# Shaping a minibinder against pyrrolidone-carboxylate peptidase

The starting design is an acidic, 68-residue minibinder built from helices and strands, and it has no reliably predicted seat on its target, a pyrrolidone-carboxylate peptidase from Bacillota. Every structure and every effect on binding here is computed, not measured.

Target sequence: MKVLVTGFQPFGTDTMNPAYEAVKLLPNEIAGAEVVKIEIPVVYYKGANIIEEAIEREKPDIVISVGQAGGRAAMTVERVAINLAECPNFADNEGNTPDGRRIQEDGKDAYFATVPVKAMVKNMHDHGIPSAISYSAGTYVCNDVMYNLLYILDKKYPGVKGGFIHVPFDTKQAIGRPITTPSMPIGTIAEALRCCVEAAVENKDDVVIECGTTH

Starting binder: SDDILDFLRERNGRLTEDEVVELIRRVYREFGGDDDDDFYVFADPDDDEFYFYFNGNQYPFYFDDEDQ

Modelled complex:
């Protein structure tokens, strides 16, 4: 079994992105599965294109993309990506500022993660790591990557499971921000990702997404 | 806000995939045109609770089967 895990390149003028820094700290094998790690750009469509190339090359069973949601205090596993790119006031790394554009004209209005989001959150809780399921991935580059990943898997790779995880600021990023800025140590973020990959590998065939937040 | 809360209350927090899409559509219709507003929806798989987060404030939403 093979898991492809992606993290974003540094955003804007940042010198690092904790999403990819935490991905780099993952073991090369988790729960008997090989872990392949790639870095993707903070640019609409280009991240997903690189992921698709990696899917063709590596032929993974599971793809998990990791991005940062600064301001969240907990790890969040995204349940849904919507067919909307809308961030007119905040550009990607190539200056793009879409304002209400569909990501894929022929895609569904939304795609749901096919990884076991409940099991991933529960395994993080079992390791003392705050986490939740999120329904609000946003309409910026992270949602673009998640949407395009699930679209590609739906259209071309129906046996491959896909999902997205948002991480908080690491502790170094909180330095110089307001004193109330939440953060999580990079080692804890990496352990949280390991728990997510472990849960995804162990529950790959148990992905029955119940509607709503109940069991 | 009242529309979103009524939608959830009528369904006791149990949504089909189509109803999740409708919830997201309503959230973005109400808030999606104002990038200054932070709006988040989280769920805890252990407790059947939604957490609405608006501009730094968390507003938990509970349904009646939990003795609330």
């Amino acid at each position: 079994m093979k898991v492809l895990v992606t993290g974003f390149q540094p955003f804007g003028t940042d010198t690092m992105n904790p999403a990819y820094e935490a991905v780099k700290l993952l073991p090369n094998e988790i729960a008997g599965a090989e872990v392949v790690k790639i870095e993707i750009p903070v640019v609409y469509y280009k991240g997903a294109n690189i992921i698709e190339e990696a899917i063709e090359r590596e032929k993974p069973d599971i793809v998990i993309s990791v991005g940062q949601a600064g301001g969240r205090a907990a790890m969040t596993v995204e349940r849904v990506a919507i067919n909307l790119a809308e961030c007119p006031n905040f550009a990607d790394n190539e200056g793009n500022t879409p304002d209400g554009r569909r990501i894929q004209e022929d895609g569904k209005d939304a795609y749901f993660a096919t990884v076991p989001v409940k099991a991933m959150v529960k395994n993080m809780h079992d390791h003392g790591i705050p986490s939740a399921i999120s329904y609000s991935a946003g309409t910026y580059v992270c949602n673009d990557v998640m949407y395009n990943l699930l679209y590609i898997l739906d259209k071309k790779y129906p046996g491959v499971k896909g999902g997205f995880i948002h991480v908080p600021f690491d502790t170094k990023q909180a330095i110089g921000r307001p004193i109330t800025t939440p953060s999580m140590p990079i080692g804890t973020i990496a352990e949280a990702l390991r728990c997510c990959v472990e849960a995804a590998v162990e529950n790959k065939d148990d992905v029955v997404i119940e509607c709503g937040t109940t069991h | 806000s009242d529309d979103i809360l009524d939608f959830l209350r009528e369904r006791n927090g149990r949504l089909t995939e189509d109803e999740v899409v409708e919830l997201i559509r309503r959230v973005y219709r109400e808030f999606g045109g104002d990038d200054d507003d932070d709006f988040y929806v989280f769920a805890d798989p252990d407790d059947d609770e939604f957490y609405f987060y608006f501009n730094g404030n968390q507003y938990p939403f509970y349904f009646d089967d939990e003795d609330q």

Each set of swaps is made on the working design, meaning the best binder so far. Swaps always refer to the binder, and target residues are identified as such.

## Design 1

E17->W/R25->H/F42->W is evaluated for binding, and the computed call is unfavorable. Helix 2 trades two charged residues for rings, and strand 1 takes a larger aromatic. Neither version docks convincingly, so contacts cannot explain the difference, and we keep the starting sequence.

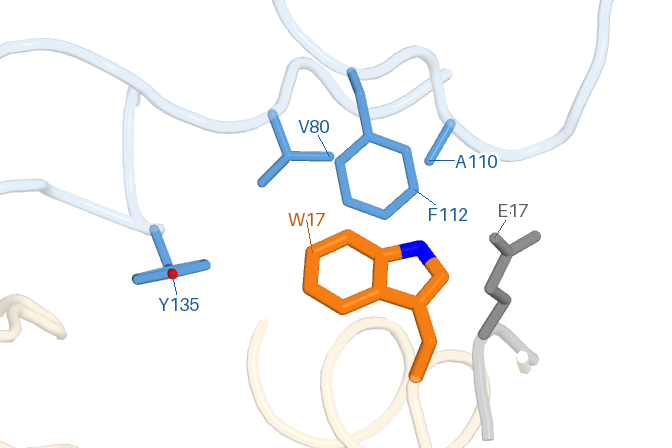
E17->W near target V80, A110, F112 and Y135, with the old binder laid onto the new pose, the old side chain gray, the new one orange and target residues blue. In every panel, a dashed line is a polar contact in that particular model; the discussion ignores those that don't recur across predictions.

## Design 2

R25->L moves predicted affinity up. The binder now takes a defined position, with L25 on helix 2 resting against target I82. Leucine probably suits that hydrophobic neighbor better than a long, charged arginine does. This becomes the working design.

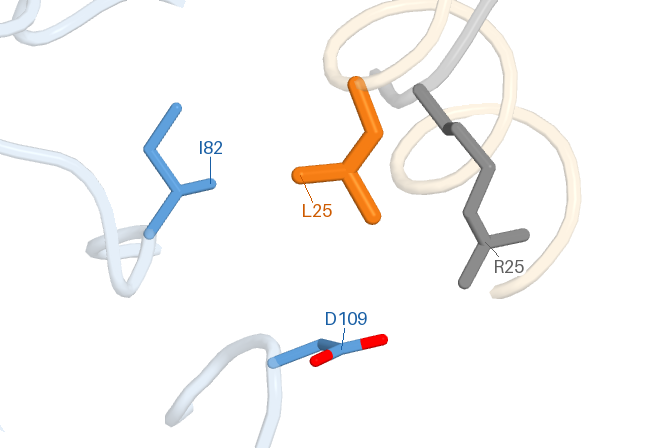
R25->L beside target I82 and D109.

## Design 3

The model suggests that I24->F/F42->E/P45->I leaves affinity far lower. Beforehand, I24 on helix 2 meets target Y135, F42 on strand 1 lies across target R72, T76 and S134, and loop residue P45 nestles against target K118, V121 and I133. Afterward the placement is too uncertain to read. With all three sites altered, no single swap can be blamed, and none is kept.

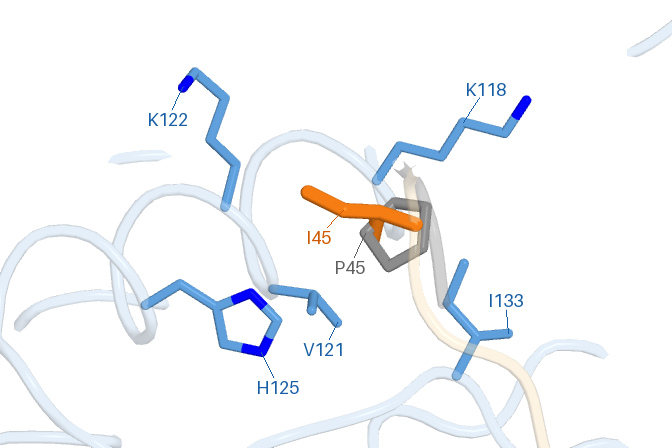
P45->I among target K118, V121, K122, H125 and I133.

## Design 4

For D34->E/D36->E/D46->R, the predicted effect on binding is neutral. All three lie in loops. E34 preserves the hydrogen bond to target N89 and the contact with target P88, position 36 has no lasting partner either way, and R46 only grazes target H125, much as D46 does. The working design stands.

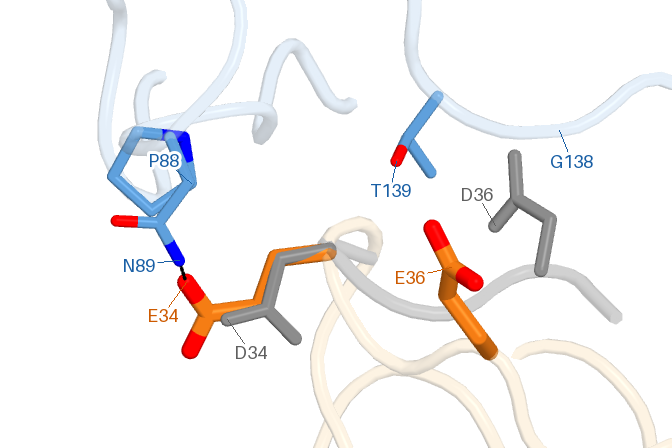
D34->E/D36->E with target P88, N89, G138 and T139.

## Design 5

E17->Q/V20->A/V41->L sends predicted affinity down, and the docking becomes uncertain. In the working design, E17 on helix 2 forms a salt bridge with target R79 and a hydrogen bond to target Y135. Binder V20 and V41 also touch that tyrosine, V41 pairing with its backbone from strand 1. Losing the charge or reshaping the surface around the ring could each be costly. We drop the set.

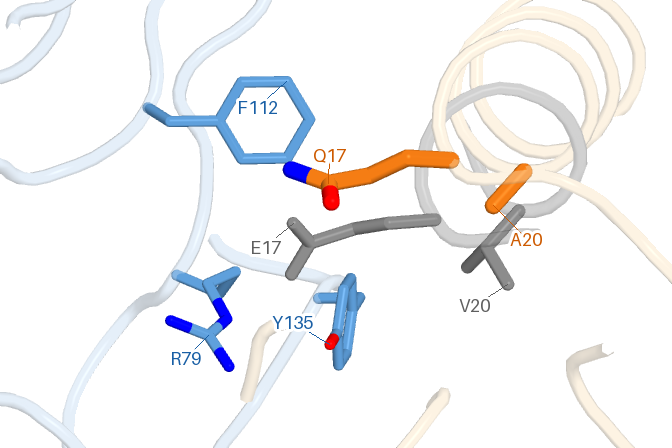
E17->Q/V20->A with target R79, F112 and Y135.

## Design 6

The model puts affinity lower with V20->I/F39->N/A43->P, and no dependable placement survives. Before the swaps, V20 touches target Y135, loop residue F39 covers target S136, and A43 on strand 1 pairs backbone to backbone with target I133. Proline lacks an amide hydrogen and fits strand pairing poorly, making it a plausible culprit, though it is not tested alone. Nothing carries forward.

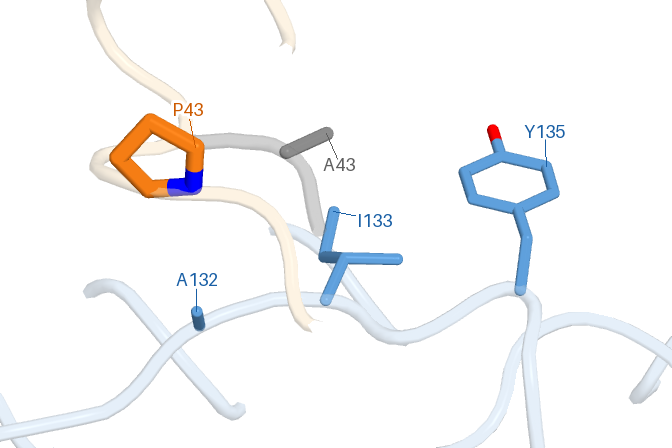
A43->P near target A132, I133 and Y135, with the variant laid onto the earlier design's pose.

## Design 7

P45->I is assessed alone, and the computed call is neutral. Isoleucine retains the loop's contacts with target K118, V121 and I133 and extends to K122 and H125 on the target helix. The wider footprint brings no evident benefit, so proline stays.

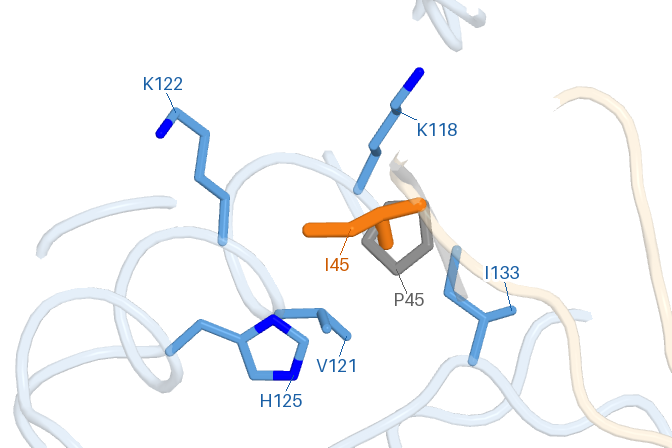
P45->I against target K118, V121, K122, H125 and I133.

## Design 8

Predicted affinity rises with D18->R/A43->L/F63->L. L43 keeps the backbone pairing with target I133 and adds side-chain contact with target I133 and Y135. Meanwhile position 63 on strand 3 lets go of that tyrosine, R18 on helix 2 has no regular partner, and E17 lies less snugly against target R79. Leucine filling space beside the paired strands is the likeliest gain, but the swaps are not separated. All three enter the working design.

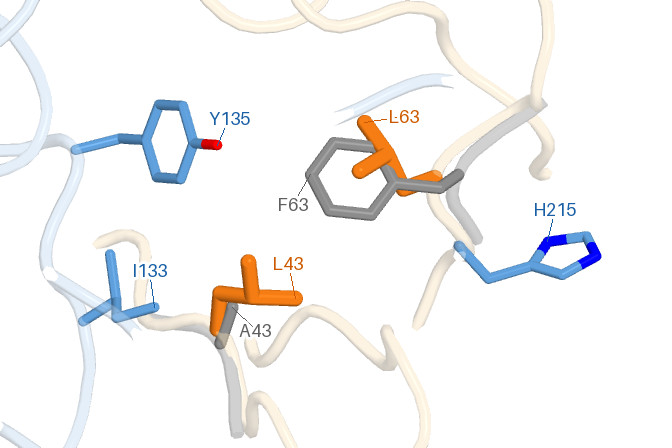
A43->L/F63->L with target I133, Y135 and H215.

## Design 9

The model suggests that D46->E leaves affinity about where it was. Either acid forms a salt bridge from this loop to target K122, so the extra methylene seems to matter little here. We keep aspartate.

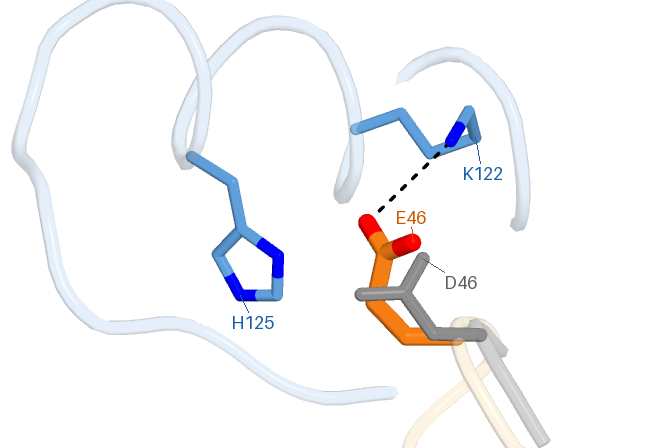
D46->E beside target K122 and H125.

## Design 10

Y28->Q/D37->N/L43->F draws an unfavorable binding prediction. Y28 on helix 2 lies against target I82, G138 and T139 and hydrogen bonds to the G138 backbone. Glutamine touches target L84 and bonds to T139, but gives up I82 and G138, which may be the cost. F43 keeps the strand pairing while exchanging target Y135 for K118, which binder P45 releases. Loop residue N37 makes no lasting contact, and a new bond from D46 to target H125 does not rescue the set, which we discard.

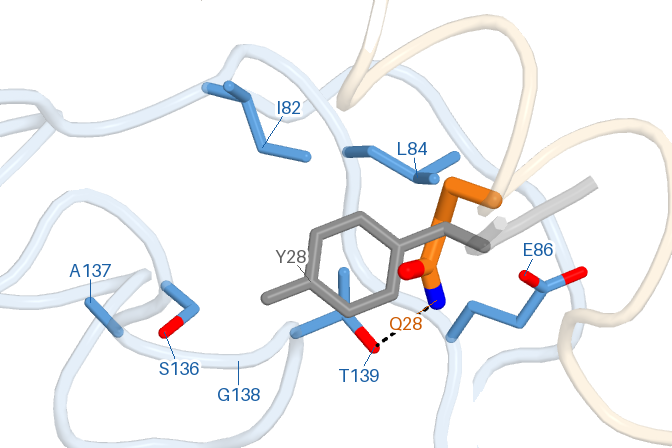
Y28->Q with target I82, L84, G138 and T139.

## Design 11

I24->V/F39->W/F42->L lifts predicted affinity. V24 settles against target Y135, which I24 by now only brushes. W39 covers target S136 as phenylalanine did, while L42 keeps target S134 and leaves R72 and T76. A better fit around the tyrosine may help, although the contacts do not single out a cause. We carry all three forward.

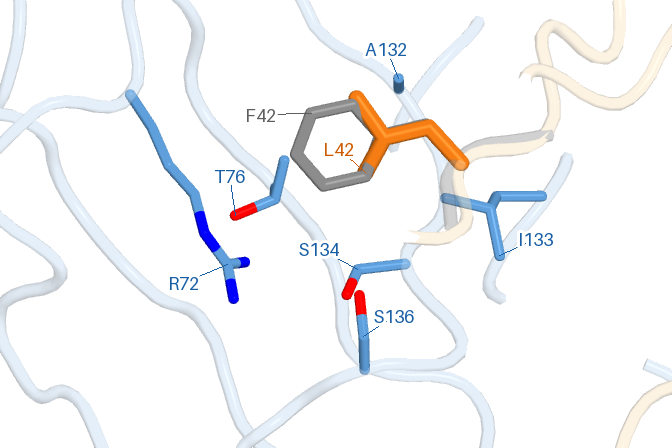
F42->L near target R72, T76, S134 and S136.

## Design 12

By the model's estimate, Y28->W/L42->M/D46->R leaves affinity lower. Tryptophan still reaches target G138 and T139, but loses I82, L84 and the bond to the G138 backbone. Binder G33 and D34 also lose hydrogen bonds, to target T139 and N89 respectively, perhaps because the larger ring disturbs their loop. M42 regains target R72 and T76, while R46 touches target H125 without the bond D46 makes. The working design is unchanged.

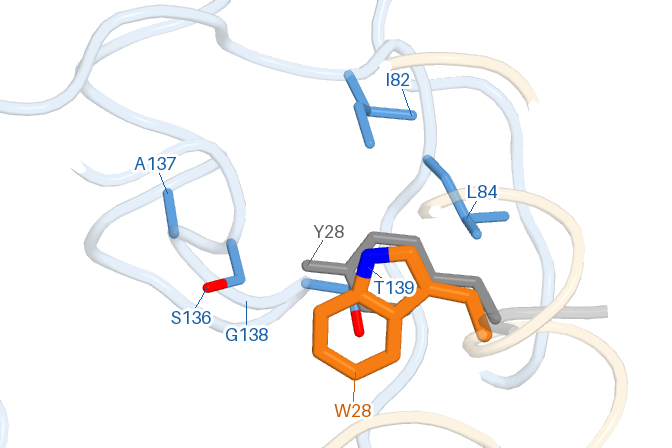
Y28->W with target I82, L84, G138 and T139.

## Design 13

E17->D/D46->E is evaluated, and the computed call on binding is favorable. The shorter D17 preserves the salt bridge to target R79 and the hydrogen bond to target Y135, and neighboring R18 now leans on target F112. E46 keeps its bond to target H125 and lies more fully against it. D46->E was neutral alone, which hints that position 17 matters more, but that was in an earlier background. Both swaps are kept.

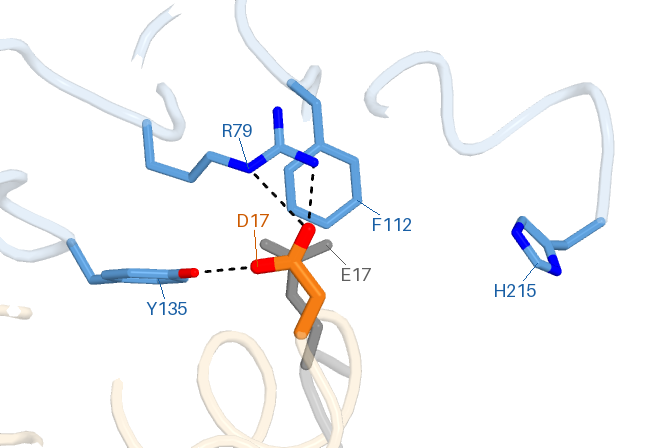
E17->D among target R79, F112, Y135 and H215.

## Design 14

G33->A/D34->A/Y40->E takes predicted affinity down. D34 normally sits against target P88 and N89, hydrogen bonding to the asparagine's backbone and side chain, and alanine gives all this up. A33 retains the backbone bond to target E86, and E40 on strand 1 gains a salt bridge to target R72. The new charge pair apparently cannot offset the loop changes, and we keep none of them.

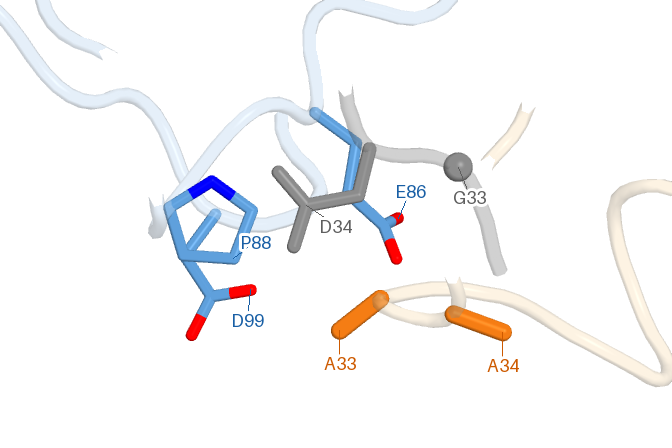
G33->A/D34->A near target E86, P88 and D99, with the old binder laid onto the new pose.

## Design 15

The model suggests that F52->L leaves affinity far lower. Neither side chain at this strand 2 position makes sustained contact with the target, yet Y28 loses target L84 and P45 loses target K122. My inference is that the phenylalanine supports the binder's own fold, holding separate parts of the interface in place. F52 stays.

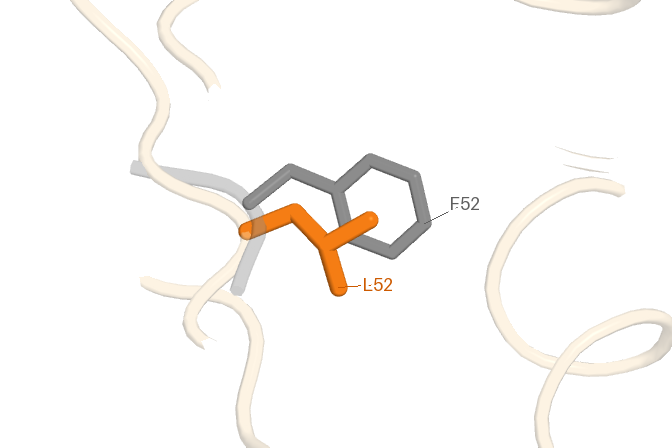
F52->L, with no target residue close enough to draw.

## Design 16

G33->A by itself receives an unfavorable binding prediction. Alanine touches target E86, but the backbone bond to it disappears, as do D34's bond to the target N89 side chain and Y28's contact with target L84. The E86 bond survived alanine in design 14, so the methyl does not simply forbid it. More likely, glycine permits a loop shape that serves its neighbors. We retain G33.

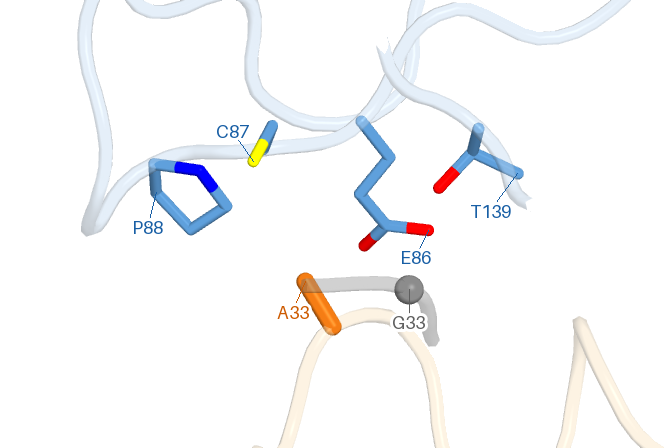
G33->A with target E86, C87, P88 and T139.

## Design 17

Predicted affinity falls steeply with V20->I/P45->I. I20 still meets target Y135, but L43 loses that ring and R18 loses target F112. I45 exchanges target K118 for H125. Since P45->I was neutral in an earlier background, I suspect crowding at position 20, though the swaps may act together. Neither is adopted.

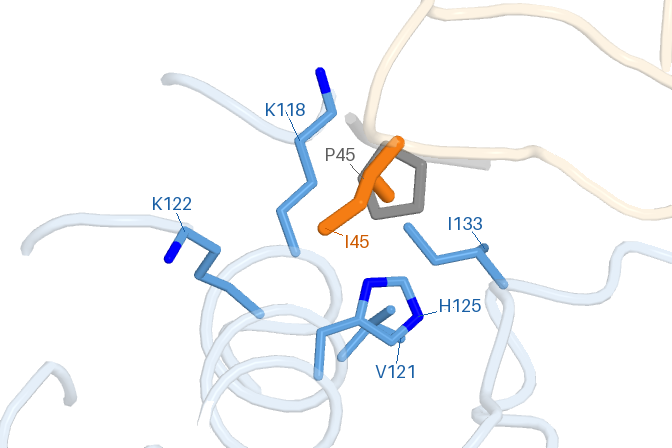
P45->I alongside target K118, V121, K122, H125 and I133.

## Design 18

Modelled affinity is far lower with V20->I/P45->I/D64->A. I20 stays on target Y135, and I45 keeps proline's contacts while adding target H125. However, R18 again leaves target F112, and D48 on strand 2 loses its salt bridge to target K118. Loop position 64 has no stable target partner either way, so the pair shared with design 17 probably explains the drop. The working design stands.

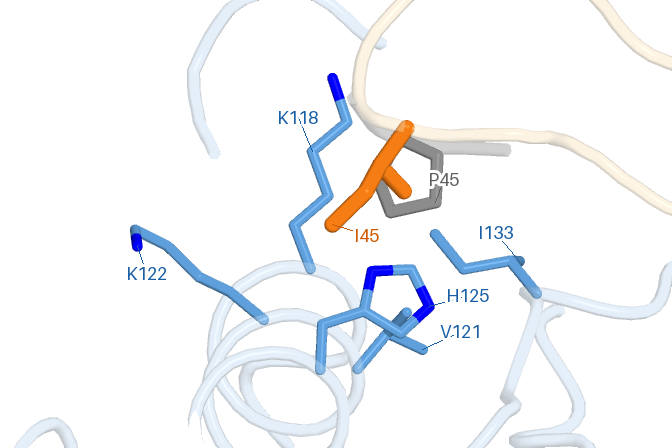
P45->I with target K118, V121, K122, H125 and I133.

## The final design

The best overall is design 13, which has a confidently modelled interface and is predicted to bind far better than the start. It carries E17->D/D18->R/I24->V/R25->L/F39->W/F42->L/A43->L/D46->E/F63->L.

Final binder: SDDILDFLRERNGRLTDREVVELVLRVYREFGGDDDDDWYVLLDPEDDEFYFYFNGNQYPFYLDDEDQ

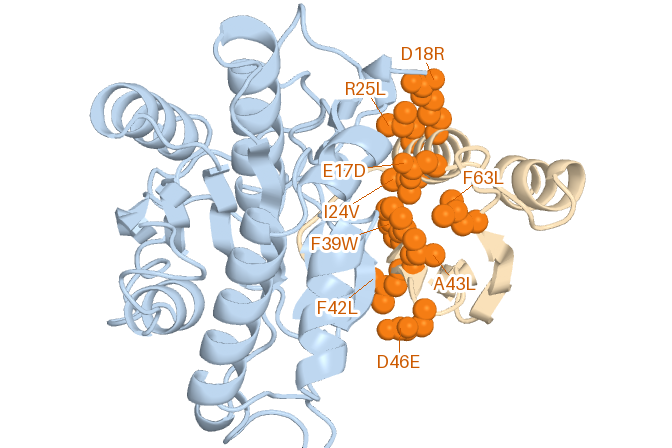
The whole final complex, with the target pale blue, the binder pale orange and side chains that differ from the start as orange spheres.

## What this target wants

The predictions favor a binder strand that pairs with the target backbone, here through V41 to target Y135 and L43 to target I133. Around that tyrosine they favor a close hydrophobic fit, supplied by binder V20, V24, V41, L43 and F50. An acid at binder position 17 both hydrogen bonds to the tyrosine and forms a salt bridge with target R79.

Further along helix 2, leucine at 25 against target I82 is the one improvement isolated by a single swap. Tyrosine at 28 offers a ring for target I82 and L84 along with a hydrogen bond to the target G138 backbone. The edges are more polar: binder G33 and an acid at 34 engage target E86 and N89, while acids at 46 and 48 meet target H125 and K118, beside the compact binder P45.

The predictions argue against alanine at binder position 33 and strongly against leucine in place of F52, even though it lies off the interface. Sets that resize V20, replace Y28 or put proline in the pairing strand also fare worse, although the blame there is shared. Extra contacts alone are a poor guide: what the predictions tend to favor are side chains that fit while leaving the strand pairing and neighboring hydrogen bonds intact.